Trial notebook: a nanobody against 4,4'-diaponeurosporenoate glycosyltransferase

The target is 4,4'-diaponeurosporenoate glycosyltransferase from Actinomycetes, and the sequence shown may be only one domain of it. Each chain is numbered sequentially from its first residue.

Target sequence: MSTHATGEPVTRVDADEPVVARTTQPRPPAPAVGPTVSVVIPVRDDADHLDACLTLLGRQTRRPDEVVVVDNGSTDASALVARQHGARVVLEPRPGIPAAAAAGYDAARGELILRLDADTRPGPEWVAHAARVLADADVDAVSGVGRFDLRGPGGALLAHAYLGAYYGLGHLAAGHPVLWGSSAAFRADDWRRVRDQVTRSADVHDDLDLALALGPDLRVVVDRTWRVEVSARSLRPGRQWVQRFGRAFRTLRRQWDVMPPWERWEPRLRR

Starting nanobody sequence: EVQLVESGGGLVQAGGSLRLSCVASGIIIEDNWMAWYRQPPGNERDWVATINSASPHYADSVKGRFTVSRDNAKNTLYLQMNSLEPEDTATYYCWDDDNEIWGQGTLVTVSS

Modelled complex:
């Protein structure tokens, strides 16, 4: 309280007074050691997984500069859990991960955006690893890999097969590597350039949509050493697989209407 | 059979009102996260309004003019559209986010 800036007990509205009363929410940046980092987490009704995820983010060897949790219509304690961990909560009333992710990226204040899902378990070097990869000026976006939380070697094998197929087929469809929304990172400036090219519709895959909007002009890489653990609940057989194929097809179709796959491959095939 | 069926669309003069209905069968929509979208001719689907057990929310372009509501006894979602403008012309779709189901759509045409 040794400052003379007005801020704490001032309840009077002074229309002429500068907004900054005495506390700056963000501390002045020290001379930059590296770019600032926002972690973006969309969530709907997943308070227990979110609590675990945010606990692990609190144990990072490089702490993010902020965590943005996008509350996508939760009715459980998800938003409360996010606030208890000091995350900034953004409400997105449009249903679905594409709208929630976009709202989080729009709200992010960091120079780097790191994306994971509420049921993702990042290791202690996860933030530092992403920042190190993106320090290479020739890398514009990075996507990671993961393990499913299953007993025995079957879970690791299944994750390898699933992500191998996703990245392989996505690369063929896009003409470049694609992003996996459980562990991805890119620059906020690049998001701002492409955000009008992605849809907020609930019936697409937001990570694939973003990846096709980012490149052929930007360098997207898959880093097989950047790992997380994710819940295996998304691999359960059933109707959800039909829905996933439907979302994938709609995502590719909309982006192919902008730039078809043969035009995406042409620059890559030149020697 | 699980489906959502929209009705209540039609031709209306600017400044008029319509009420759209979305009747669910094969599922119960009470407490589900329900939404209305619209697809203007030649454009992508655009979000209009959402309702869940907490509260309704609206796109800025319709705020104050449209009201979403739900009648759980009839398993029906409603969209009351007032002060209609020609820009509101679109096919309106009901969406159930919990079950990931679209309705078939109902056309609304607002003439000058």
């Amino acid at each position: 309280m040794s400052t003379h800036a007005t801020g704490e007990p001032v309840t009077r509205v002074d229309a002429d007074e500068p907004v900054v009363a005495r506390t700056t929410q963000p501390r002045p940046p020290a001379p930059a050691v590296g770019p600032t980092v926002s972690v973006v987490i969309p969530v709907r009704d997943d308070a227990d997984h979110l609590d675990a995820c945010l606990t692990l983010l609190g144990r990072q060897t490089r702490r993010p500069d902020e965590v943005v949790v996008v509350d996508n219509g939760s009715t459980d304690a998800s938003a409360l859990v996010a606030r208890q961990h000091g995350a900034r909560v953004v409400l997105e009333p449009r249903p679905g991960i594409p709208a929630a992710a976009a709202a989080g990226y729009d709200a992010a204040r960091g120079e780097l955006i790191l994306r994971l899902d509420a049921d993702t378990r990042p290791g202690p070097e996860w933030v530092a690893h992403a920042a190190r990869v993106l320090a290479d000026a020739d890398v514009d976006a990075v996507s990671g890999v993961g393990r499913f939380d299953l007993r025995g070697p079957g879970g690791a094998l299944l994750a390898h097969a699933y992500l191998g197929a996703y990245y392989g087929l996505g690369h063929l469809a896009a003409g470049h590597p694609v992003l996996w929304g459980s562990s991805a990172a890119f620059r906020a400036d690049d998001w701002r350039r492409v955000r009008d090219q992605v849809t907020r519709s609930a019936d697409v895959h937001d990570d694939l949509d973003l990846a096709l909007a980012l490149g052929p002009d930007l360098r997207v890489v898959v880093d097989r050493t950047w790992r997380v653990e994710v819940s295996a609940r998304s691999l359960r057989p059933g109707r959800q697989w039909v829905q996933r194929f439907g979302r994938a097809f709609r995502t590719l179709r909309r982006q192919w209407d902008v730039m078809p796959p043969w035009e995406r491959w042409e620059p890559r095939l030149r020697r | 059979e699980v489906q959502l069926v929209e009705s209540g669309g039609g031709l209306v003069q600017a400044g008029g009102s319509l009420r759209l209905s979305c009747v669910a069968s094969g599922i119960i929509i009470e407490d589900n996260w329900m939404a209305w979208y619209r697809q203007p001719p030649g454009n992508e689907r655009d979000w209009v309004a959402t309702i869940n057990s907490a509260s309704p929310h609206y796109a800025d372009s319709v705020k104050g003019r449209f009201t979403v509501s739900r009648d759980n006894a009839k398993n029906t979602l409603y969209l009351q559209m007032n002060s209609l403008e020609p820009e509101d012309t679109a096919t309106y779709y009901c969406w159930d986010d919990d079950n990931e189901i679209w309705g078939q759509g109902t056309l609304v045409t607002v003439s000058s």

All structures and binding effects described here are computed predictions; none has been measured in a laboratory.

Trial 1. With Thr50Gln in place, the target is predicted to be engaged worse than by the best design so far, which at this point is the starting design. Position 50 is in CDR2. The threonine side chain hydrogen-bonds to the backbone of the target's Pro93. Glutamine still lies against Pro93, but the hydrogen bond is gone. The likely reason is that contact with the proline does not make up for that lost polar link. Thr50 stays.

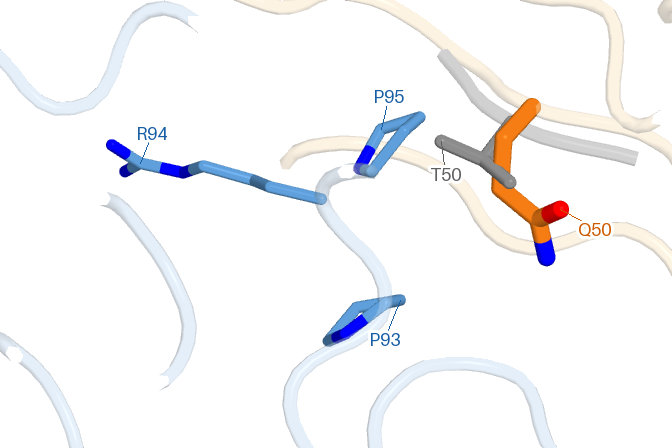
Thr50Gln near the target's Pro93, Arg94 and Pro95, with the old side chain in gray, the new one in orange and target residues in blue. Only one of the repeated predictions is pictured each time, with dashes for its possible hydrogen bonds; some don't hold up in repeat predictions, and the text doesn't count them.

Trial 2. When Ser53Lys is introduced into the best design so far, binding to the target is predicted to improve. This CDR2 serine is small and makes only marginal contact with the target's Thr75. Lysine is much longer and rests firmly against the same threonine. The gain probably comes from this added reach, since no charged partner for the lysine appears in the model. Ser53Lys is carried forward.

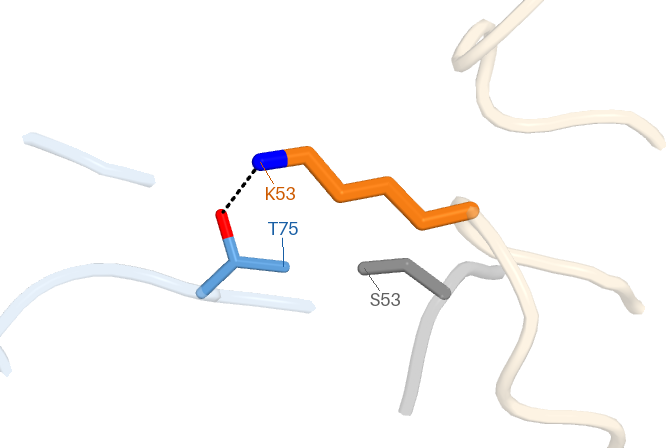
Ser53Lys beside the target's Thr75.

Trial 3. When Asn99Phe is modelled, the stability of the complex with the target is computed to be about the same. Residue 99 is in CDR3, where the asparagine's backbone hydrogen-bonds to the target's Gln243. The phenylalanine's backbone keeps that bond and adds one to the target's Arg239. Because these bonds come from the backbone, swapping the side chain may matter little here. The mutation is not adopted, and the best design so far keeps Asn99.

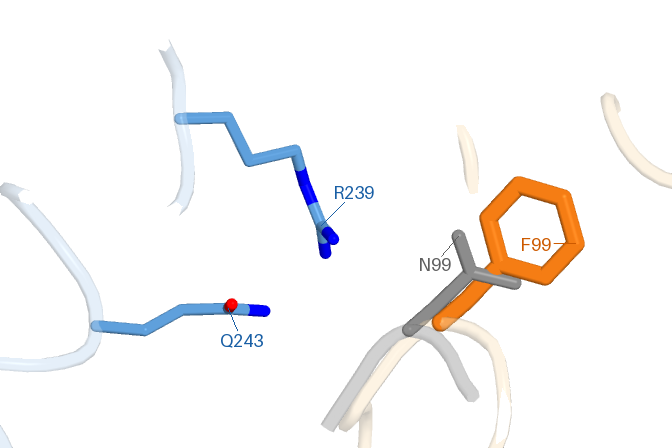
Asn99Phe near the target's Arg239 and Gln243.

Trial 4. The Trp33Leu variant shows improved predicted binding to the target. Trp33, in CDR1, spreads over the target's Arg44, Asn72, Gly73, Pro93, Arg94 and Pro95. Leucine is smaller and touches only Arg44 and Pro95, so residue 33 itself loses contact. The compensation appears next door: the binder's Asn52 gains a hydrogen bond to the target's Asp45 and contact with Thr75, while the binder's Trp47 now reaches Pro95. A plausible reading is that these neighboring gains outweigh what the tryptophan gave. Trp33Leu joins Ser53Lys in the best design so far.

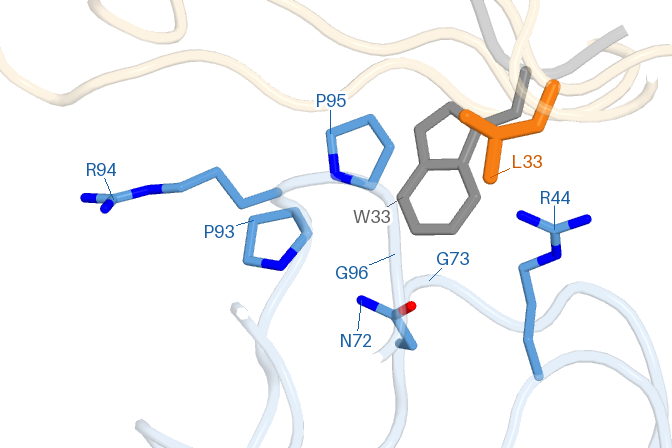
Trp33Leu among the target's Arg44, Asn72, Gly73, Pro93, Arg94, Pro95 and Gly96.

Trial 5. The double variant Ser55Lys plus His57Phe is thought to leave this binder better able to bind the target, according to the model. Both positions are in CDR2. Ser55 hardly meets the target's Thr75, whereas Lys55 lies along it and hydrogen-bonds to the backbone of the target's Ser74. His57 touches only Pro93; Phe57 covers Gly73, Leu91 and Pro93. The binder's Trp47 gives up its contact with Pro95. Longer reach at 55 and a larger apolar surface at 57 could both contribute, but the pair was tested together and the credit cannot be divided. Both mutations are carried forward.

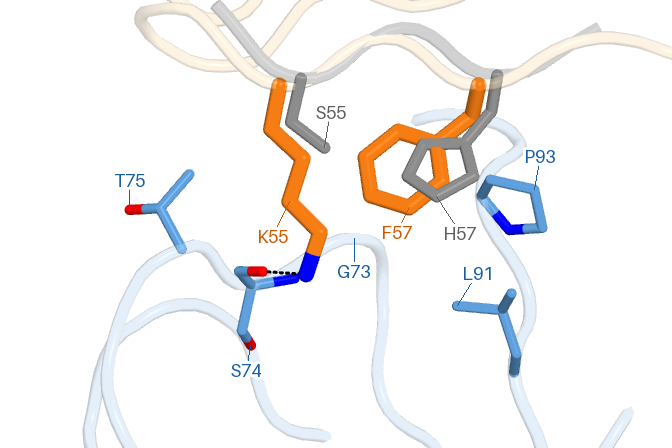
Ser55Lys and His57Phe near the target's Gly73, Ser74, Thr75, Leu91 and Pro93.

Trial 6. With Glu100Leu in place, the target is predicted to be engaged about as well as by the best design so far. This CDR3 glutamate lies against the target's Gln243 and Arg247 and forms salt bridges with Arg247 and Arg250. Leucine has no charge, so both salt bridges vanish, yet it still covers Gln243 and Arg247. That retained contact may be what holds the prediction level. Glu100 remains in the best design so far.

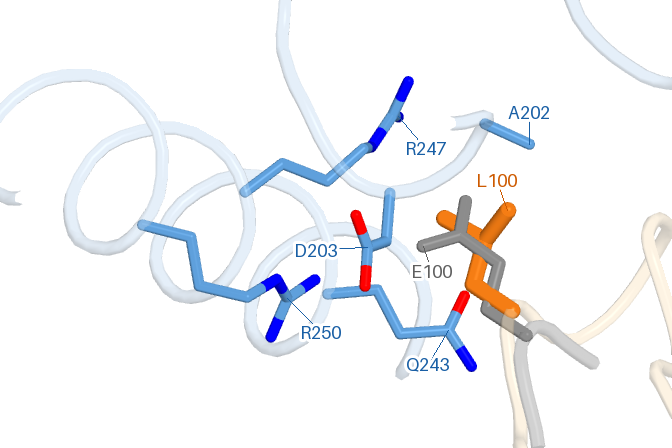
Glu100Leu near the target's Ala202, Asp203, Gln243, Arg247 and Arg250.

Trial 7. When Phe57Tyr and Asp98Pro are introduced together into the best design so far, binding to the target is predicted to weaken. In CDR2, Tyr57 touches the same three target residues as Phe57: Gly73, Leu91 and Pro93. In CDR3, Asp98 loses its salt bridge with the target's Arg44; Pro98 offers a backbone hydrogen bond to Gln243 instead. The neighboring Asp97 also loses contact with Pro95. The lost negative charge opposite Arg44 is a reasonable suspect, but the two mutations were not separated. Neither is kept.

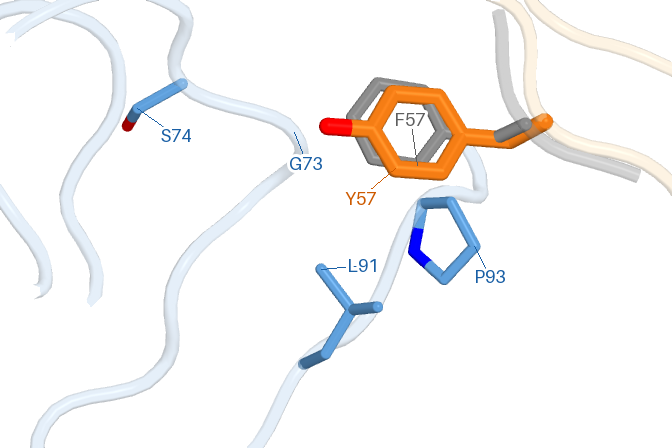
Phe57Tyr, from the double variant with Asp98Pro, near the target's Gly73, Ser74, Leu91 and Pro93.

Trial 8. When Ile27Asp and Phe57Leu are modelled together, the complex with the target is computed to be destabilized. Residue 27, in CDR1, has no steady contact with the target before or after. At 57, in CDR2, leucine keeps Pro93 but drops Gly73 and Leu91. The binder's Ala35 and Trp95 also come away from Pro95, and Thr50 loses its hydrogen bond to the backbone of Pro93, while Trp47 gains Pro95. The smaller side chain at 57 may explain part of this, though a contribution from Ile27Asp cannot be excluded. Both mutations are dropped.

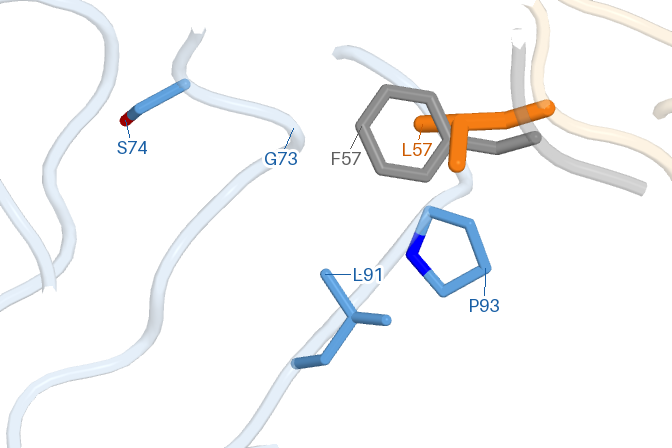
Phe57Leu, from the double variant with Ile27Asp, near the target's Gly73, Ser74, Leu91 and Pro93.

Trial 9. The Glu100Tyr variant shows essentially unchanged predicted binding to the target. Tyrosine, like leucine at this CDR3 position, gives up the salt bridges with the target's Arg247 and Arg250 but still lies over Gln243 and Arg247. This again suggests that covering those two residues can stand in for the charge. The best design so far keeps Glu100.

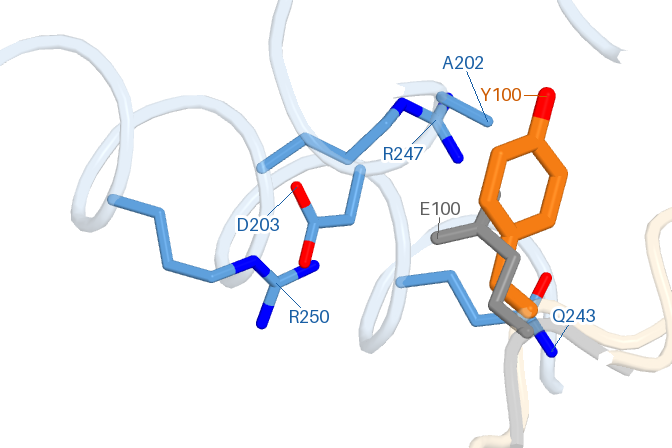
Glu100Tyr near the target's Ala202, Asp203, Gln243, Arg247 and Arg250.

Trial 10. The double variant Leu33Ile plus Asp97Leu is thought to leave this binder far less able to bind the target, by prediction. In CDR1, Ile33 keeps the target's Arg44 but loses Pro95. In CDR3, Asp97 has a salt bridge with Arg44 and contact with Pro95; Leu97 has only faint contacts. Elsewhere, Ala35 loses Pro95, Phe57 loses Leu91 and Thr50 loses its hydrogen bond to Pro93. A new salt bridge between the binder's Asp46 and the target's Arg94 does not rescue the result. Losing the negative charge facing Arg44 probably hurts, but the shares of the two mutations remain unknown. Neither is adopted.

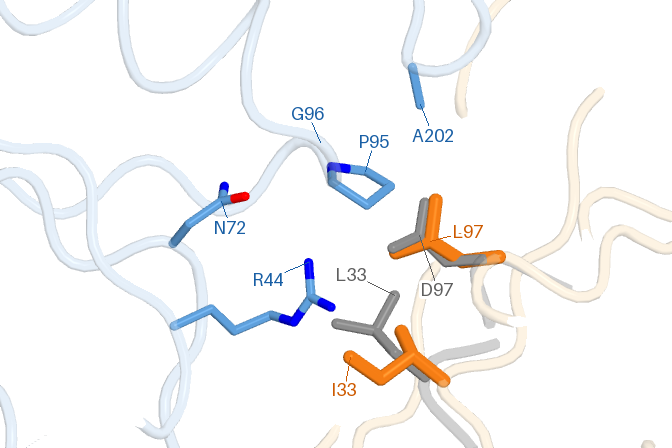
Leu33Ile and Asp97Leu near the target's Arg44, Asn72, Pro95, Gly96 and Ala202.

Trial 11. With Ala35Ser in place, the target is predicted to be engaged far worse than by the best design so far. Ala35, in CDR1, sits snugly against the target's Pro95; serine, nearly the same size but polar, keeps only a slight contact. The binder's Leu33 also loses Pro95, Phe57 loses Leu91, and Thr50 trades its hydrogen bond to the backbone of Pro93 for contact with Pro95. Trp47 gains Pro95. A polar group may suit this apolar spot poorly, though so large a drop from so small a change is not fully explained by the contacts. Ala35 stays.

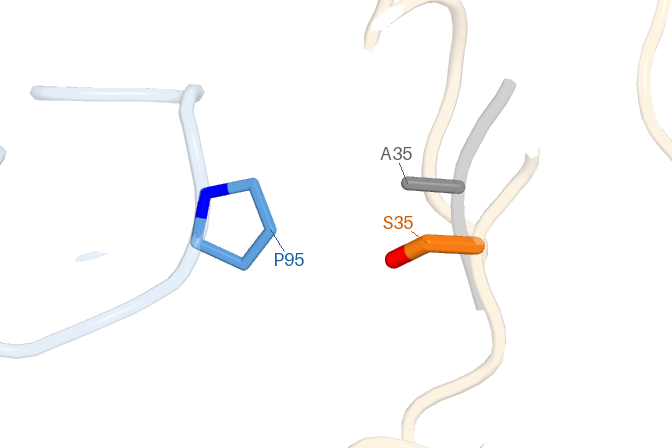
Ala35Ser beside the target's Pro95.

Trial 12. When Phe57Ile is introduced into the best design so far, binding to the target is predicted to weaken greatly. Phe57 spans the target's Gly73, Leu91 and Pro93, but isoleucine reaches only Pro93. The binder's Lys55, two residues away in CDR2, also loses its contact with Thr75. The simplest inference is that isoleucine is too small to cover the surface that the aromatic ring covers. Phe57 is retained.

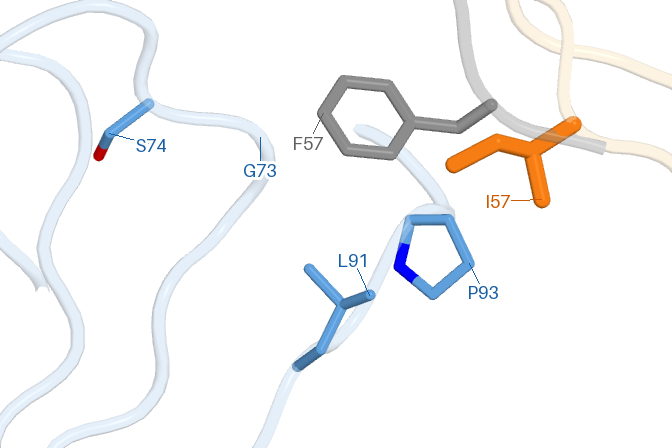
Phe57Ile near the target's Gly73, Ser74, Leu91 and Pro93.

Trial 13. When Glu100Asp is modelled, the complex with the target is computed to be destabilized. Aspartate keeps the negative charge and the salt bridge with the target's Arg247, but loses the one with Arg250 and no longer lies along Arg247. Further off, Ala35 loses Pro95, Thr50 loses its hydrogen bond to Pro93 and Phe57 loses Leu91, while Trp47 gains Pro95. Aspartate's shorter side chain is the likely cause, since the longer, uncharged leucine and tyrosine kept contact with Arg247 and held level. Glu100 stays.

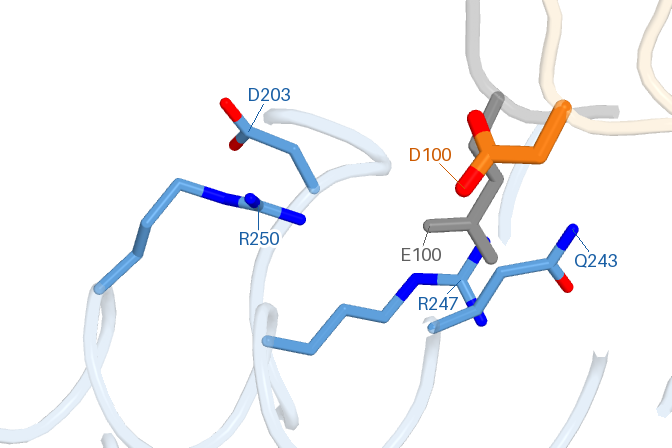
Glu100Asp near the target's Asp203, Gln243, Arg247 and Arg250.

Trial 14. The Leu33Trp variant shows much reduced predicted binding to the target. This restores the starting residue in CDR1, now alongside the three CDR2 mutations. Tryptophan touches the target's Arg44, Asn72 and Gly73, but not Pro95, which leucine does reach. The missing Pro95 contact may contribute, yet the contacts alone do not account for the size of the drop. Leu33 is kept.

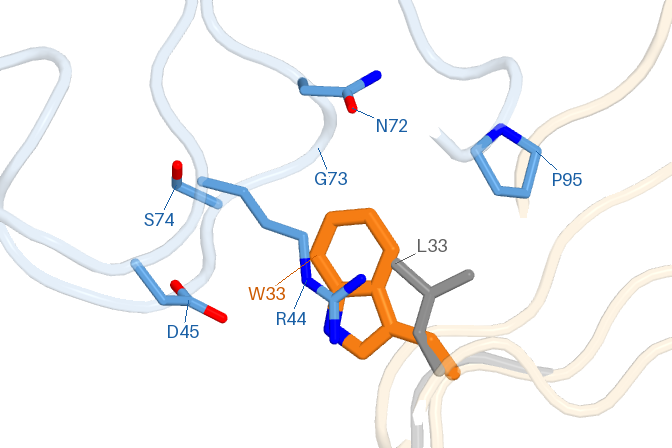
Leu33Trp near the target's Arg44, Asp45, Asn72, Gly73, Ser74 and Pro95.

Trial 15. The Thr50Asp variant is thought to leave this binder much less able to bind the target, again by prediction. Aspartate loses threonine's hydrogen bond to the backbone of the target's Pro93 and rests against Pro95 instead. The binder's Ala35 and Trp95 both lose Pro95, while Trp47 gains it. Placing a negative charge among prolines, without the hydrogen bond, is a plausible cause. Thr50 stays.

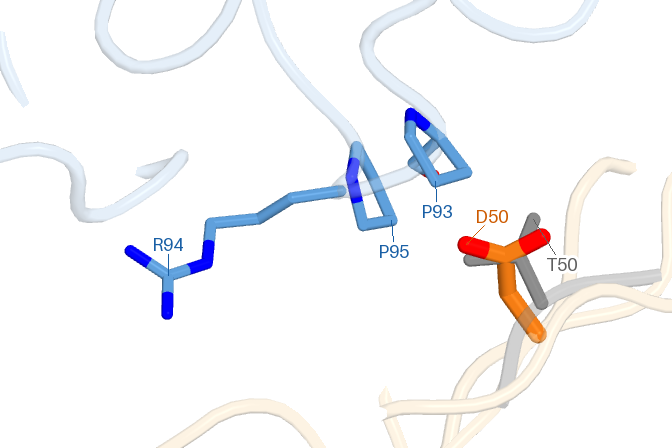
Thr50Asp near the target's Pro93, Arg94 and Pro95.

The overall best is therefore the design reached in trial 5, with Trp33Leu, Ser53Lys, Ser55Lys and His57Phe. It is predicted to bind far better than the starting design.

Final nanobody sequence: EVQLVESGGGLVQAGGSLRLSCVASGIIIEDNLMAWYRQPPGNERDWVATINKAKPFYADSVKGRFTVSRDNAKNTLYLQMNSLEPEDTATYYCWDDDNEIWGQGTLVTVSS

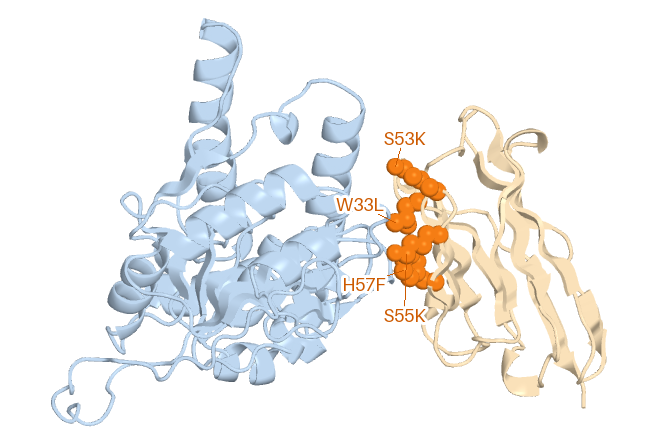
The whole final complex, with the target in pale blue, the binder in pale orange and the side chains that differ from the start shown as orange spheres.

What this target wants from a binder

The predictions favor a small apolar center set against the target's Pro95. Alanine suits position 35, and serine there is costly. At 33, leucine is favored over tryptophan in both settings tried; isoleucine looks poor, but was tested only together with Asp97Leu.

Around that center, CDR2 does much of the work. Position 50 favors threonine, whose side chain hydrogen-bonds to the backbone of Pro93; glutamine and aspartate both lose that bond and fare worse. Position 57 favors phenylalanine, broad enough to cover Gly73, Leu91 and Pro93. Isoleucine is clearly too small, leucine looks poor in a double variant, and tyrosine remains unresolved. Long side chains suit positions 53 and 55, where lysine reaches Thr75, although the gain at 55 came together with the one at 57.

In CDR3, the models favor keeping aspartate at 97 and 98 to face Arg44, a lesson that rests on double variants only. Position 100 needs length more than charge: glutamate, leucine and tyrosine perform alike, while the shorter aspartate does worse. Position 99 tolerates phenylalanine in place of asparagine. The changes to avoid are those that pull the binder away from Pro95 or break the hydrogen bond from Thr50.